# A helical minibinder against a ChrR-like cupin domain

The target is a ChrR-like cupin domain-containing protein from Actinomycetes. Its site consists largely of loops, bordered by strand residues and a short helical segment, and faces a 63-residue binder with two helices.

Target sequence: MYGIDLSDRRRSSSVAAVQCRTQPWVEDPATGGSFMLLHVDRLSGLWVVRSRFAAGTVVPQHLHSGSVSAVTLAGQWGYPELDVRCGVGDYLVEEAGTVHSLAVHGTEPADVIFSILGSITYFHPDGTVDRIEDWRSVLDDYEAGCAEQRRRPKVIGSSLD

Starting binder: MTAEEQDRKYSKLAAFALEEAEEALTSPNGSPEIARRYLENWRKTLAGQRAARRRNRREARRR

Folding the sequences together gives this model.
Amino acid sequence: MYGIDLSDRRRSSSVAAVQCRTQPWVEDPATGGSFMLLHVDRLSGLWVVRSRFAAGTVVPQHLHSGSVSAVTLAGQWGYPELDVRCGVGDYLVEEAGTVHSLAVHGTEPADVIFSILGSITYFHPDGTVDRIEDWRSVLDDYEAGCAEQRRRPKVIGSSLD
Amino acid sequence: MTAEEQDRKYSKLAAFALEEAEEALTSPNGSPEIARRYLENWRKTLAGQRAARRRNRREARRR
């Protein structure tokens, strides 16, 4: 006997995928870019987002409460304050508590999948808190943006099971 | 982060933005629109640096 009780199933035991070419991009006027929310896990606070940044984009200093990993699908980008640069196929990890600015390099847009634990704090130029993002707030924003387009997105893990 | 570390980070970001603006004007794949975006970020970065310097001077007077 394997010790697995097949009668005690959880929703998350299934396989799920998002076909990104069929999902809406929602504009983010704060960065001038767009994003697509792929996956949330409310138990861990994980959220996975695909972000597109136009050439010329700099996202001002922000703070992560948890770790972040990223895979670059297109373009070049990084954290100029830290001399970190990523291109296509590169993998990046940030430890919790990092403060940095995200910048696109060169003349091509960047397209990046971020896996984010916890929250992002954004600051006004005077150093006061502007806003905080987490899995819940980003899900709400993405769903609202999709509703404005009269579209219903697929986001893995968004149901309350 | 110390005031000196913060100021150095602003300087690195400003230099980055100006360098990328220059590249956007000379690169075959560049454009004035891309250069303008980097120049806007350069100006914002310098403004943030000036604001941080004013704030740090106020706090230094309290010591």

Every structure and outcome here is computed, and none rests on a binding measurement. Each design mutates the running best binder and is compared with it.

## Design 1: p.Arg37Tyr

The mutation p.Arg37Tyr ranks far worse. In the binder's second helix, Arg37 hydrogen-bonds to the backbone of target Ala55 and rests against Gly56. The tyrosine variant has no reliable pose, perhaps because a rigid ring cannot reproduce arginine's flexible reach. The starting binder remains the running best.

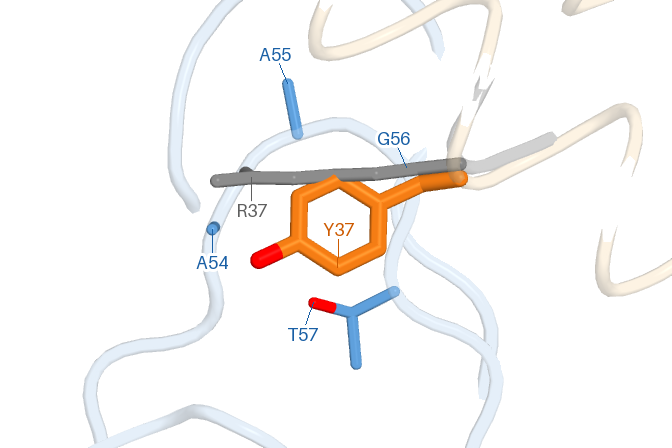
p.Arg37Tyr overlaid on the earlier pose near target Ala55 and Gly56, with the old side chain gray, the new one orange and target residues blue. The close-ups each come from a single predicted structure, whose polar contacts are dashed; some don't hold up in repeat predictions, and the text doesn't count them.

## Design 2: p.Tyr10His

With p.Tyr10His, the binder is predicted to bind better. Tyr10, in the first helix, only grazes target Pro125, whereas histidine hydrogen-bonds to its backbone. The smaller ring probably places a nitrogen suitably, outweighing a lost contact between binder Leu13 and target Val58. This becomes the running best.

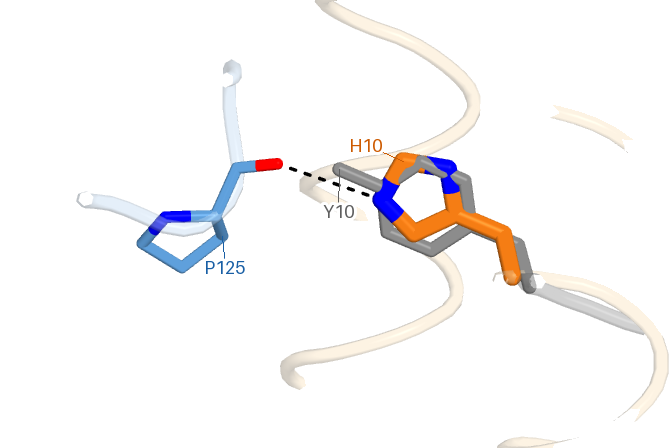
p.Tyr10His beside target Pro125.

## Design 3: p.Glu20Arg

Introducing p.Glu20Arg is expected to hurt. Glu20, in the first helix, hydrogen-bonds to the backbone of target Gly106, while arginine merely brushes His105 and Gly106. Its greater length and lack of a side-chain acceptor may explain the lost bond. Glu20 stays.

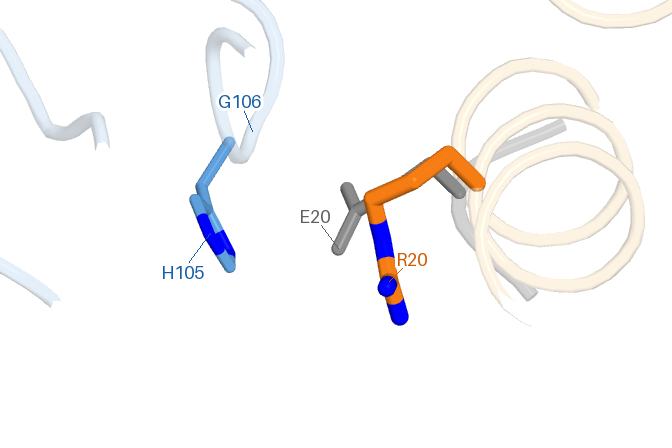
p.Glu20Arg near target His105 and Gly106.

## Design 4: p.Leu13Phe and p.Tyr38Glu

Together, p.Leu13Phe and p.Tyr38Glu rank far worse. Leu13, in the first helix, nestles against target Gln61, Pro80, Glu81 and Ser101. Tyr38, in the second, hydrogen-bonds to the backbone of target Gly56, Val104 and Gly106. No dependable pose emerges, and the pair is dropped. Phenylalanine may crowd its site or glutamate may fall short of the loops, but their effects cannot be separated.

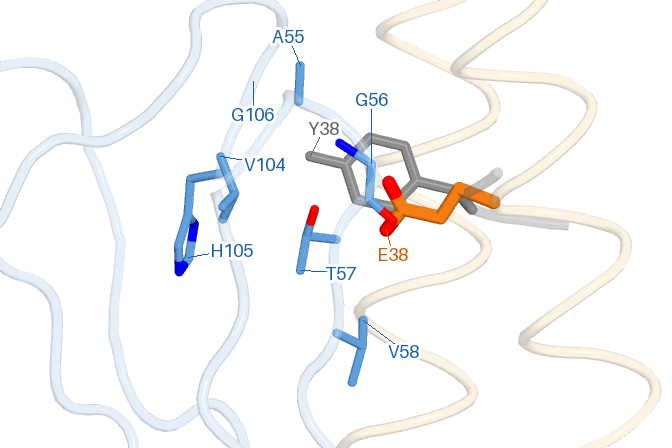
p.Tyr38Glu overlaid on the earlier pose near target Gly56, Val104 and Gly106.

## Design 5: p.Leu13Lys and p.Gly48Ser

The pair p.Leu13Lys and p.Gly48Ser underperforms badly in silico and is discarded. Lysine puts a charge where leucine meets target Pro80 and its neighbours. Serine adds a side chain in the second helix, where Gly48 skims target Pro125 and Asp126. The pose is uncertain, and either change could be responsible.

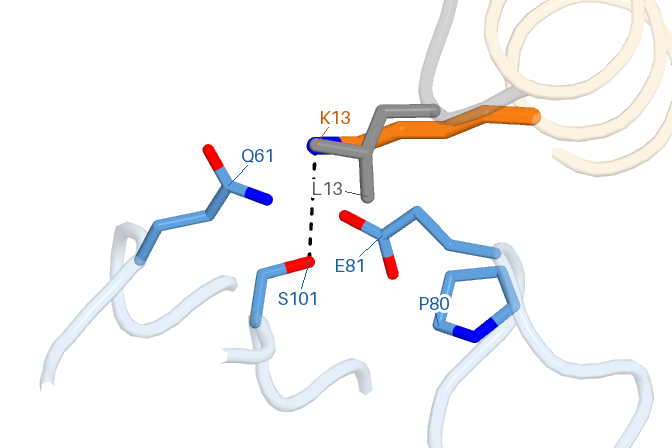
p.Leu13Lys among target Gln61, Pro80, Glu81 and Ser101.

## Design 6: p.Lys9Arg and p.Glu20Gln

Combining p.Lys9Arg and p.Glu20Gln ranks better. Both first-helix positions keep their partners. Arg9, like lysine, lies against target Glu81 and hydrogen-bonds to the Val99 backbone, and Gln20 preserves the bond to target Gly106. Binder Leu13 also regains target Val58. These similar contacts do not show which mutation helps, and both enter the running best.

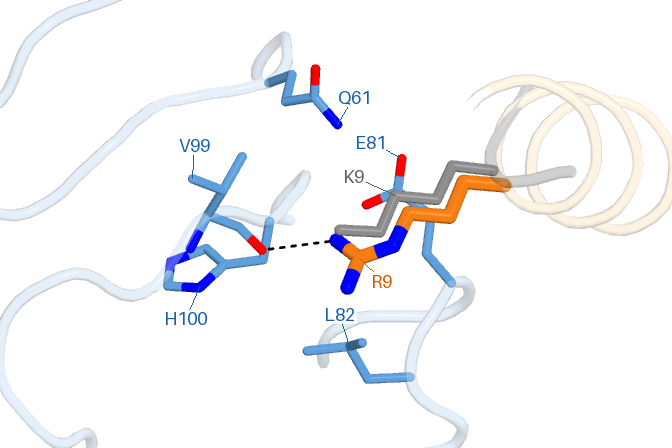
p.Lys9Arg near target Glu81 and Val99.

## Design 7: p.Tyr38Phe

The p.Tyr38Phe variant is predicted to bind worse. Phenylalanine keeps contact with target Gly56 and reaches Val58, but the hydrogen bonds to the backbone of Gly56, Val104 and Gly106 disappear. Since only a hydroxyl is removed, that group appears to tie the binder to both loops. Tyr38 is retained.

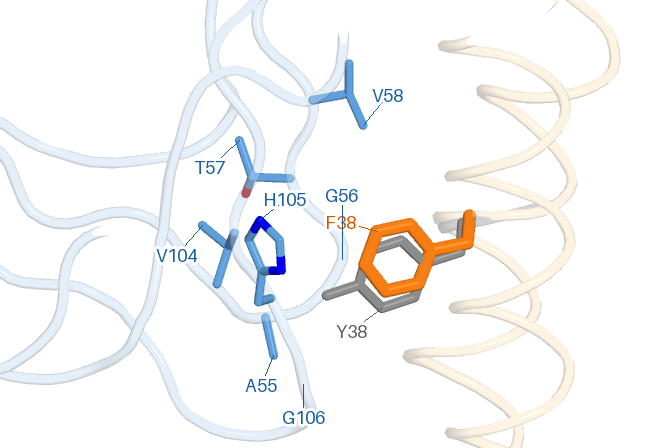
p.Tyr38Phe near target Gly56, Val58, Val104 and Gly106.

## Design 8: p.Ile34His and p.Tyr38Glu

A design carrying p.Ile34His and p.Tyr38Glu ranks far worse, with no trustworthy pose, and is set aside. Ile34, in the second helix, supplies nonpolar contact with target Ala55 and Thr107, which histidine may mimic poorly. Glutamate again removes the Tyr38 ring and hydroxyl. That makes it a suspect in designs 4 and 8, although neither isolates it.

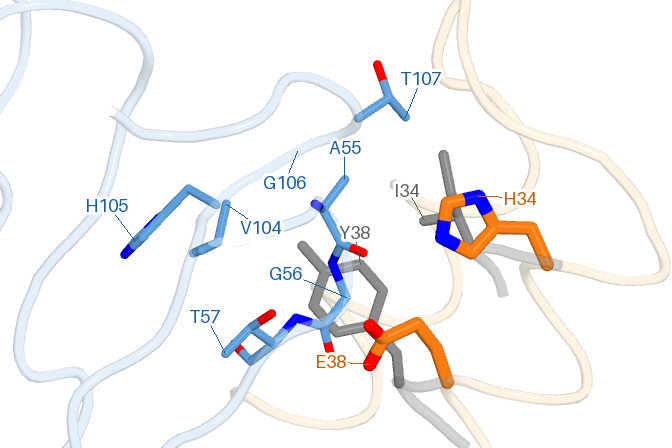
p.Ile34His and p.Tyr38Glu overlaid on the earlier pose near target Ala55, Gly56, Gly106 and Thr107.

## Design 9: p.Ala52Leu

The p.Ala52Leu design outperforms the running best in silico and replaces it. Ala52, late in the second helix, has no lasting contact with the target. Leucine reaches target Asp126, probably adding contact surface while still favoring a helix.

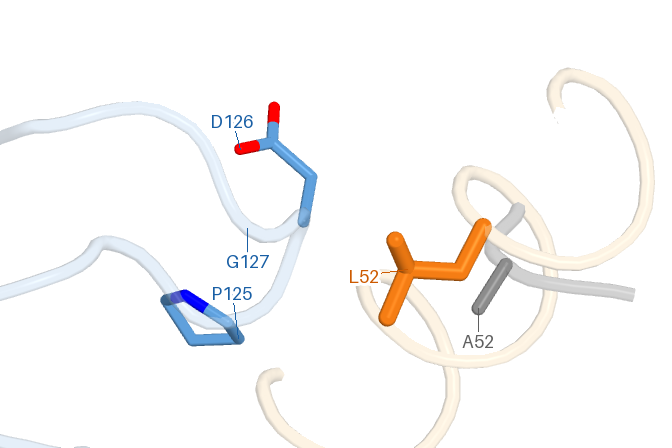
p.Ala52Leu beside target Pro125, Asp126 and Gly127.

## Design 10: p.Ala17Leu

With p.Ala17Leu, the ranking is about the same. Unlike alanine, this first-helix leucine settles on target Val58, and binder Tyr38 gains contact with target Ala55 and Gly106. However, binder Leu13 loses target Val58 and Ser101, so the gains and losses may cancel. Ala17 stays.

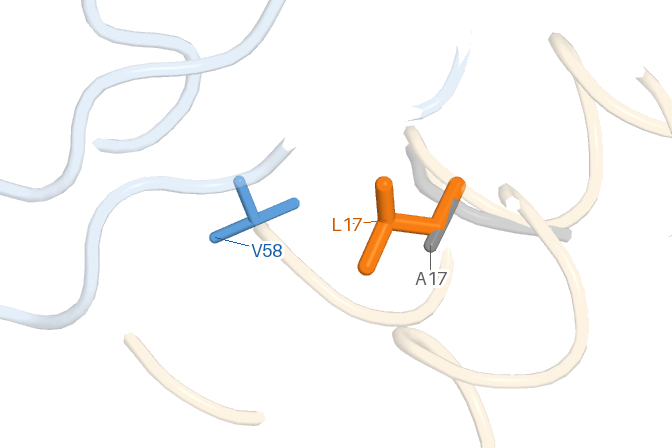
p.Ala17Leu beside target Val58.

## Design 11: p.Ala51Lys

The mutation p.Ala51Lys is expected to make little difference. In the second helix, lysine turns alanine's glancing contact with target Asp126 into a fuller one. No salt bridge appears despite the opposite charges, and the mutation is not kept.

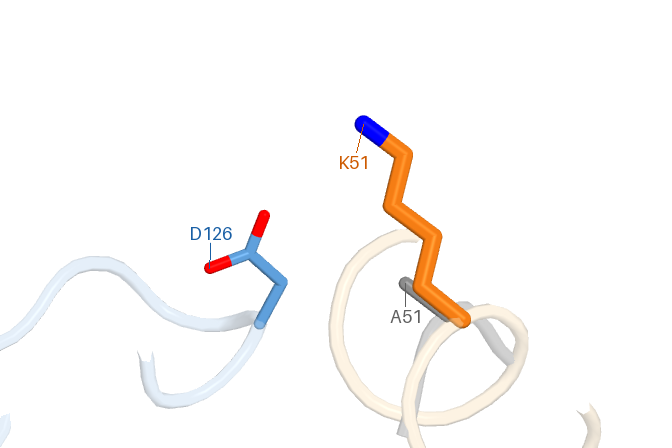
p.Ala51Lys beside target Asp126.

## Design 12: p.Glu40Lys

Reversing a charge with p.Glu40Lys leaves the ranking essentially unchanged. Neither side chain at this second-helix position engages the target consistently, which probably explains the tolerance. Glu40 remains.

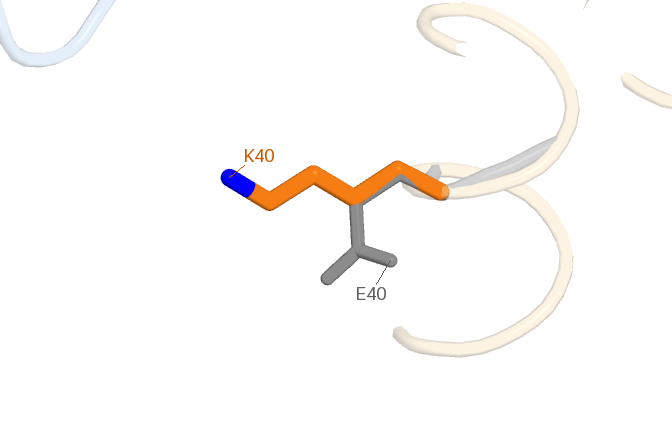
p.Glu40Lys, with no target residue close enough to draw.

## Design 13: p.Ala17Leu and p.Ser27Asp

The combination of p.Ala17Leu and p.Ser27Asp is predicted to bind about as well as the running best. Leu17 repeats the exchange of contacts seen in design 10. In the binder's connecting loop, Asp27 leans on target Thr107, which serine only skims, while binder Leu52 loses target Asp126. Contact seems merely redistributed, and neither mutation is adopted.

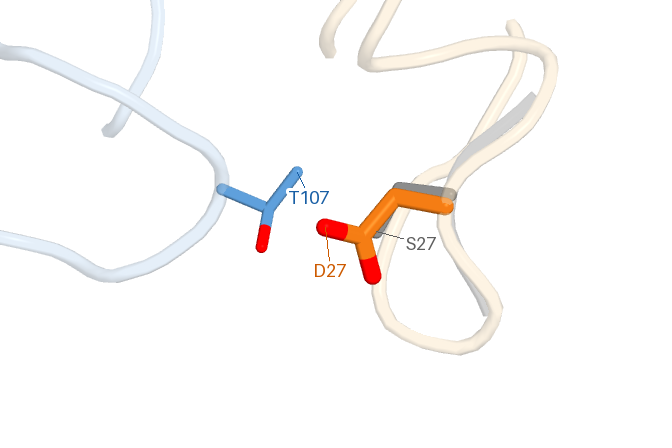
p.Ser27Asp beside target Thr107.

## Design 14: p.Ala51Lys and p.Ala60Arg

Pairing p.Ala51Lys with p.Ala60Arg ranks about level. Lys51 again meets target Asp126, while position 60, near the binder's C-terminus, holds no steady contact as alanine or arginine. The added positive charge brings no evident benefit, so both alanines stay.

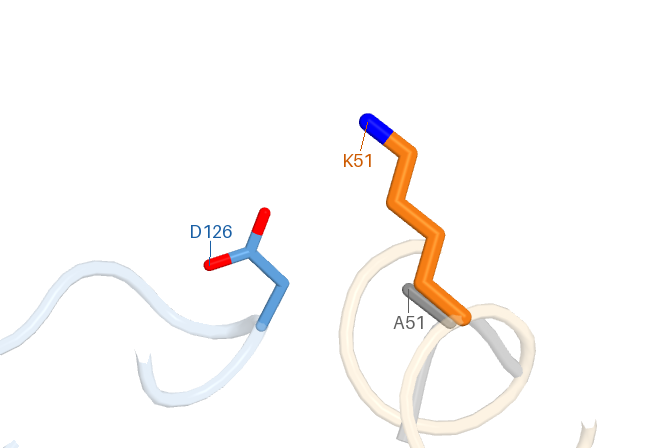
p.Ala51Lys next to target Asp126.

## Design 15: p.Ala24Leu

The p.Ala24Leu variant is predicted to bind far worse and is dropped. Ala24, late in the first helix, just reaches target Thr107. With leucine the complex cannot be placed reliably, suggesting that this light contact marks a gap too narrow for a larger side chain.

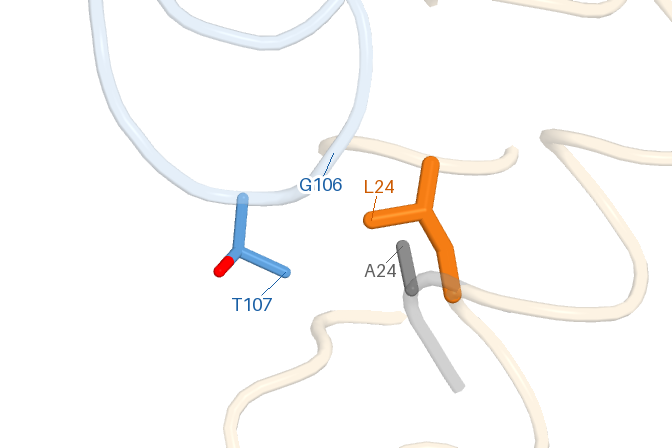
p.Ala24Leu near target Gly106 and Thr107.

## Design 16: p.Asn41Leu and p.Gly48Tyr

Making p.Asn41Leu and p.Gly48Tyr together is expected to hurt severely. Asn41, in the second helix, touches target Val58 and hydrogen-bonds to the Gly56 backbone, a bond leucine's side chain cannot make. Tyrosine adds bulk near target Pro125 and Asp126. No credible pose results, the cause could be either mutation, and both are discarded.

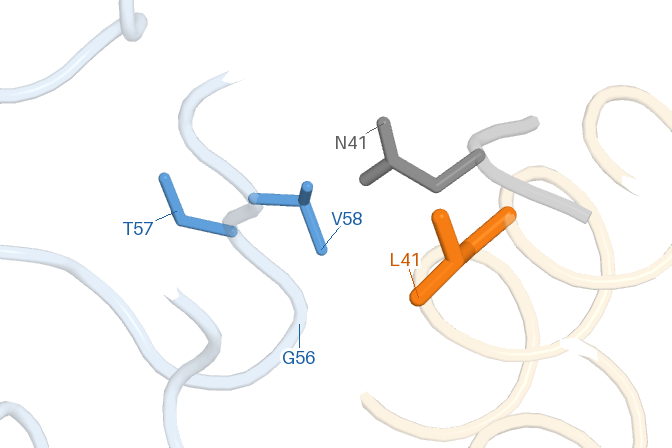
p.Asn41Leu near target Gly56, Thr57 and Val58.

## Design 17: p.Ser27Asp

On its own, p.Ser27Asp performs much like the running best in silico. Aspartate again makes fuller contact with target Thr107 than serine does, but forms no hydrogen bond to it. This loop contact appears to add little, and Ser27 stays.

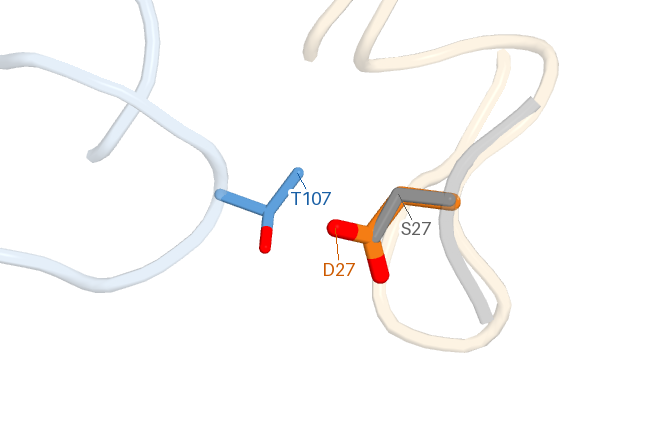
p.Ser27Asp next to target Thr107.

## Design 18: p.His10Phe

With p.His10Phe, the design ranks worse. Phenylalanine loses the hydrogen bond to the backbone of target Pro125 and only grazes it, as tyrosine did. Binder Leu52 also slips off target Asp126. The three residues tried suggest that a well-placed polar group matters more here than aromatic bulk, and His10 is kept.

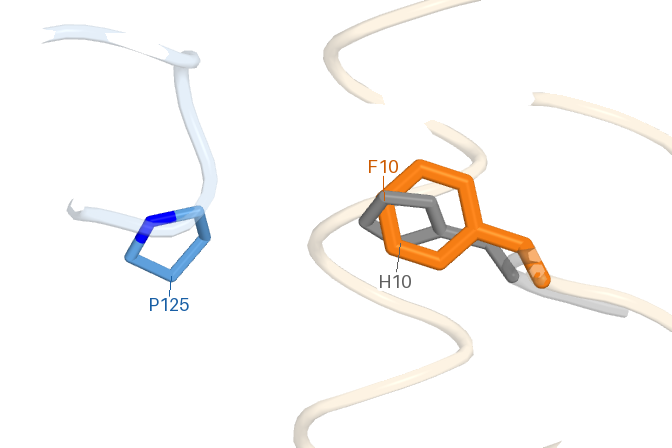
p.His10Phe beside target Pro125.

## What the target wants from a binder

The best binder overall is design 9, which carries p.Lys9Arg, p.Tyr10His, p.Glu20Gln and p.Ala52Leu. It ranks far better than the starting binder, and its interface is predicted with confidence.

Final binder: MTAEEQDRRHSKLAAFALEQAEEALTSPNGSPEIARRYLENWRKTLAGQRALRRRNRREARRR

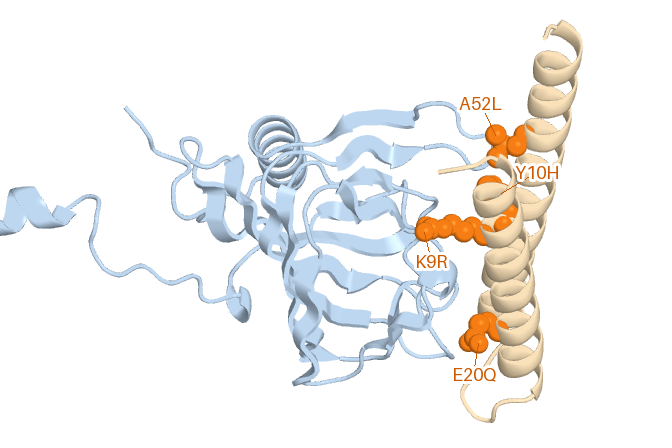
The final complex, with the target pale blue, the binder pale orange and the side chains that differ from the start as orange spheres.

The predictions favor polar side chains that reach the backbone of the target's loops. Single mutations support binder His10 at target Pro125, Arg37 at Ala55, the Tyr38 hydroxyl at Gly56, Val104 and Gly106, and glutamine or glutamate at position 20 against Gly106. Binder Arg9, Asn41 and Arg55 make similar bonds to target Val99, Gly56 and Asp126, respectively, and binder Lys12 forms a salt bridge with target Asp83, though none is tested alone.

Nonpolar side chains fill out the modelled interface. Binder Leu13 and Phe16 cover the area around target Pro80, and binder Ile34 meets target Ala55 and Thr107. Of the added contacts, binder Leu52 against target Asp126 is favored, whereas larger residues at binder positions 17, 27 and 51 and extra positive charge at 40 and 60 bring no predicted gain.

The predictions argue against removing the backbone hydrogen bonds at binder positions 10, 20, 37 and 38, and against bulk at Ala24. Changes to binder Leu13, Ile34, Asn41 and Gly48 also call for caution, although the evidence comes only from paired mutations.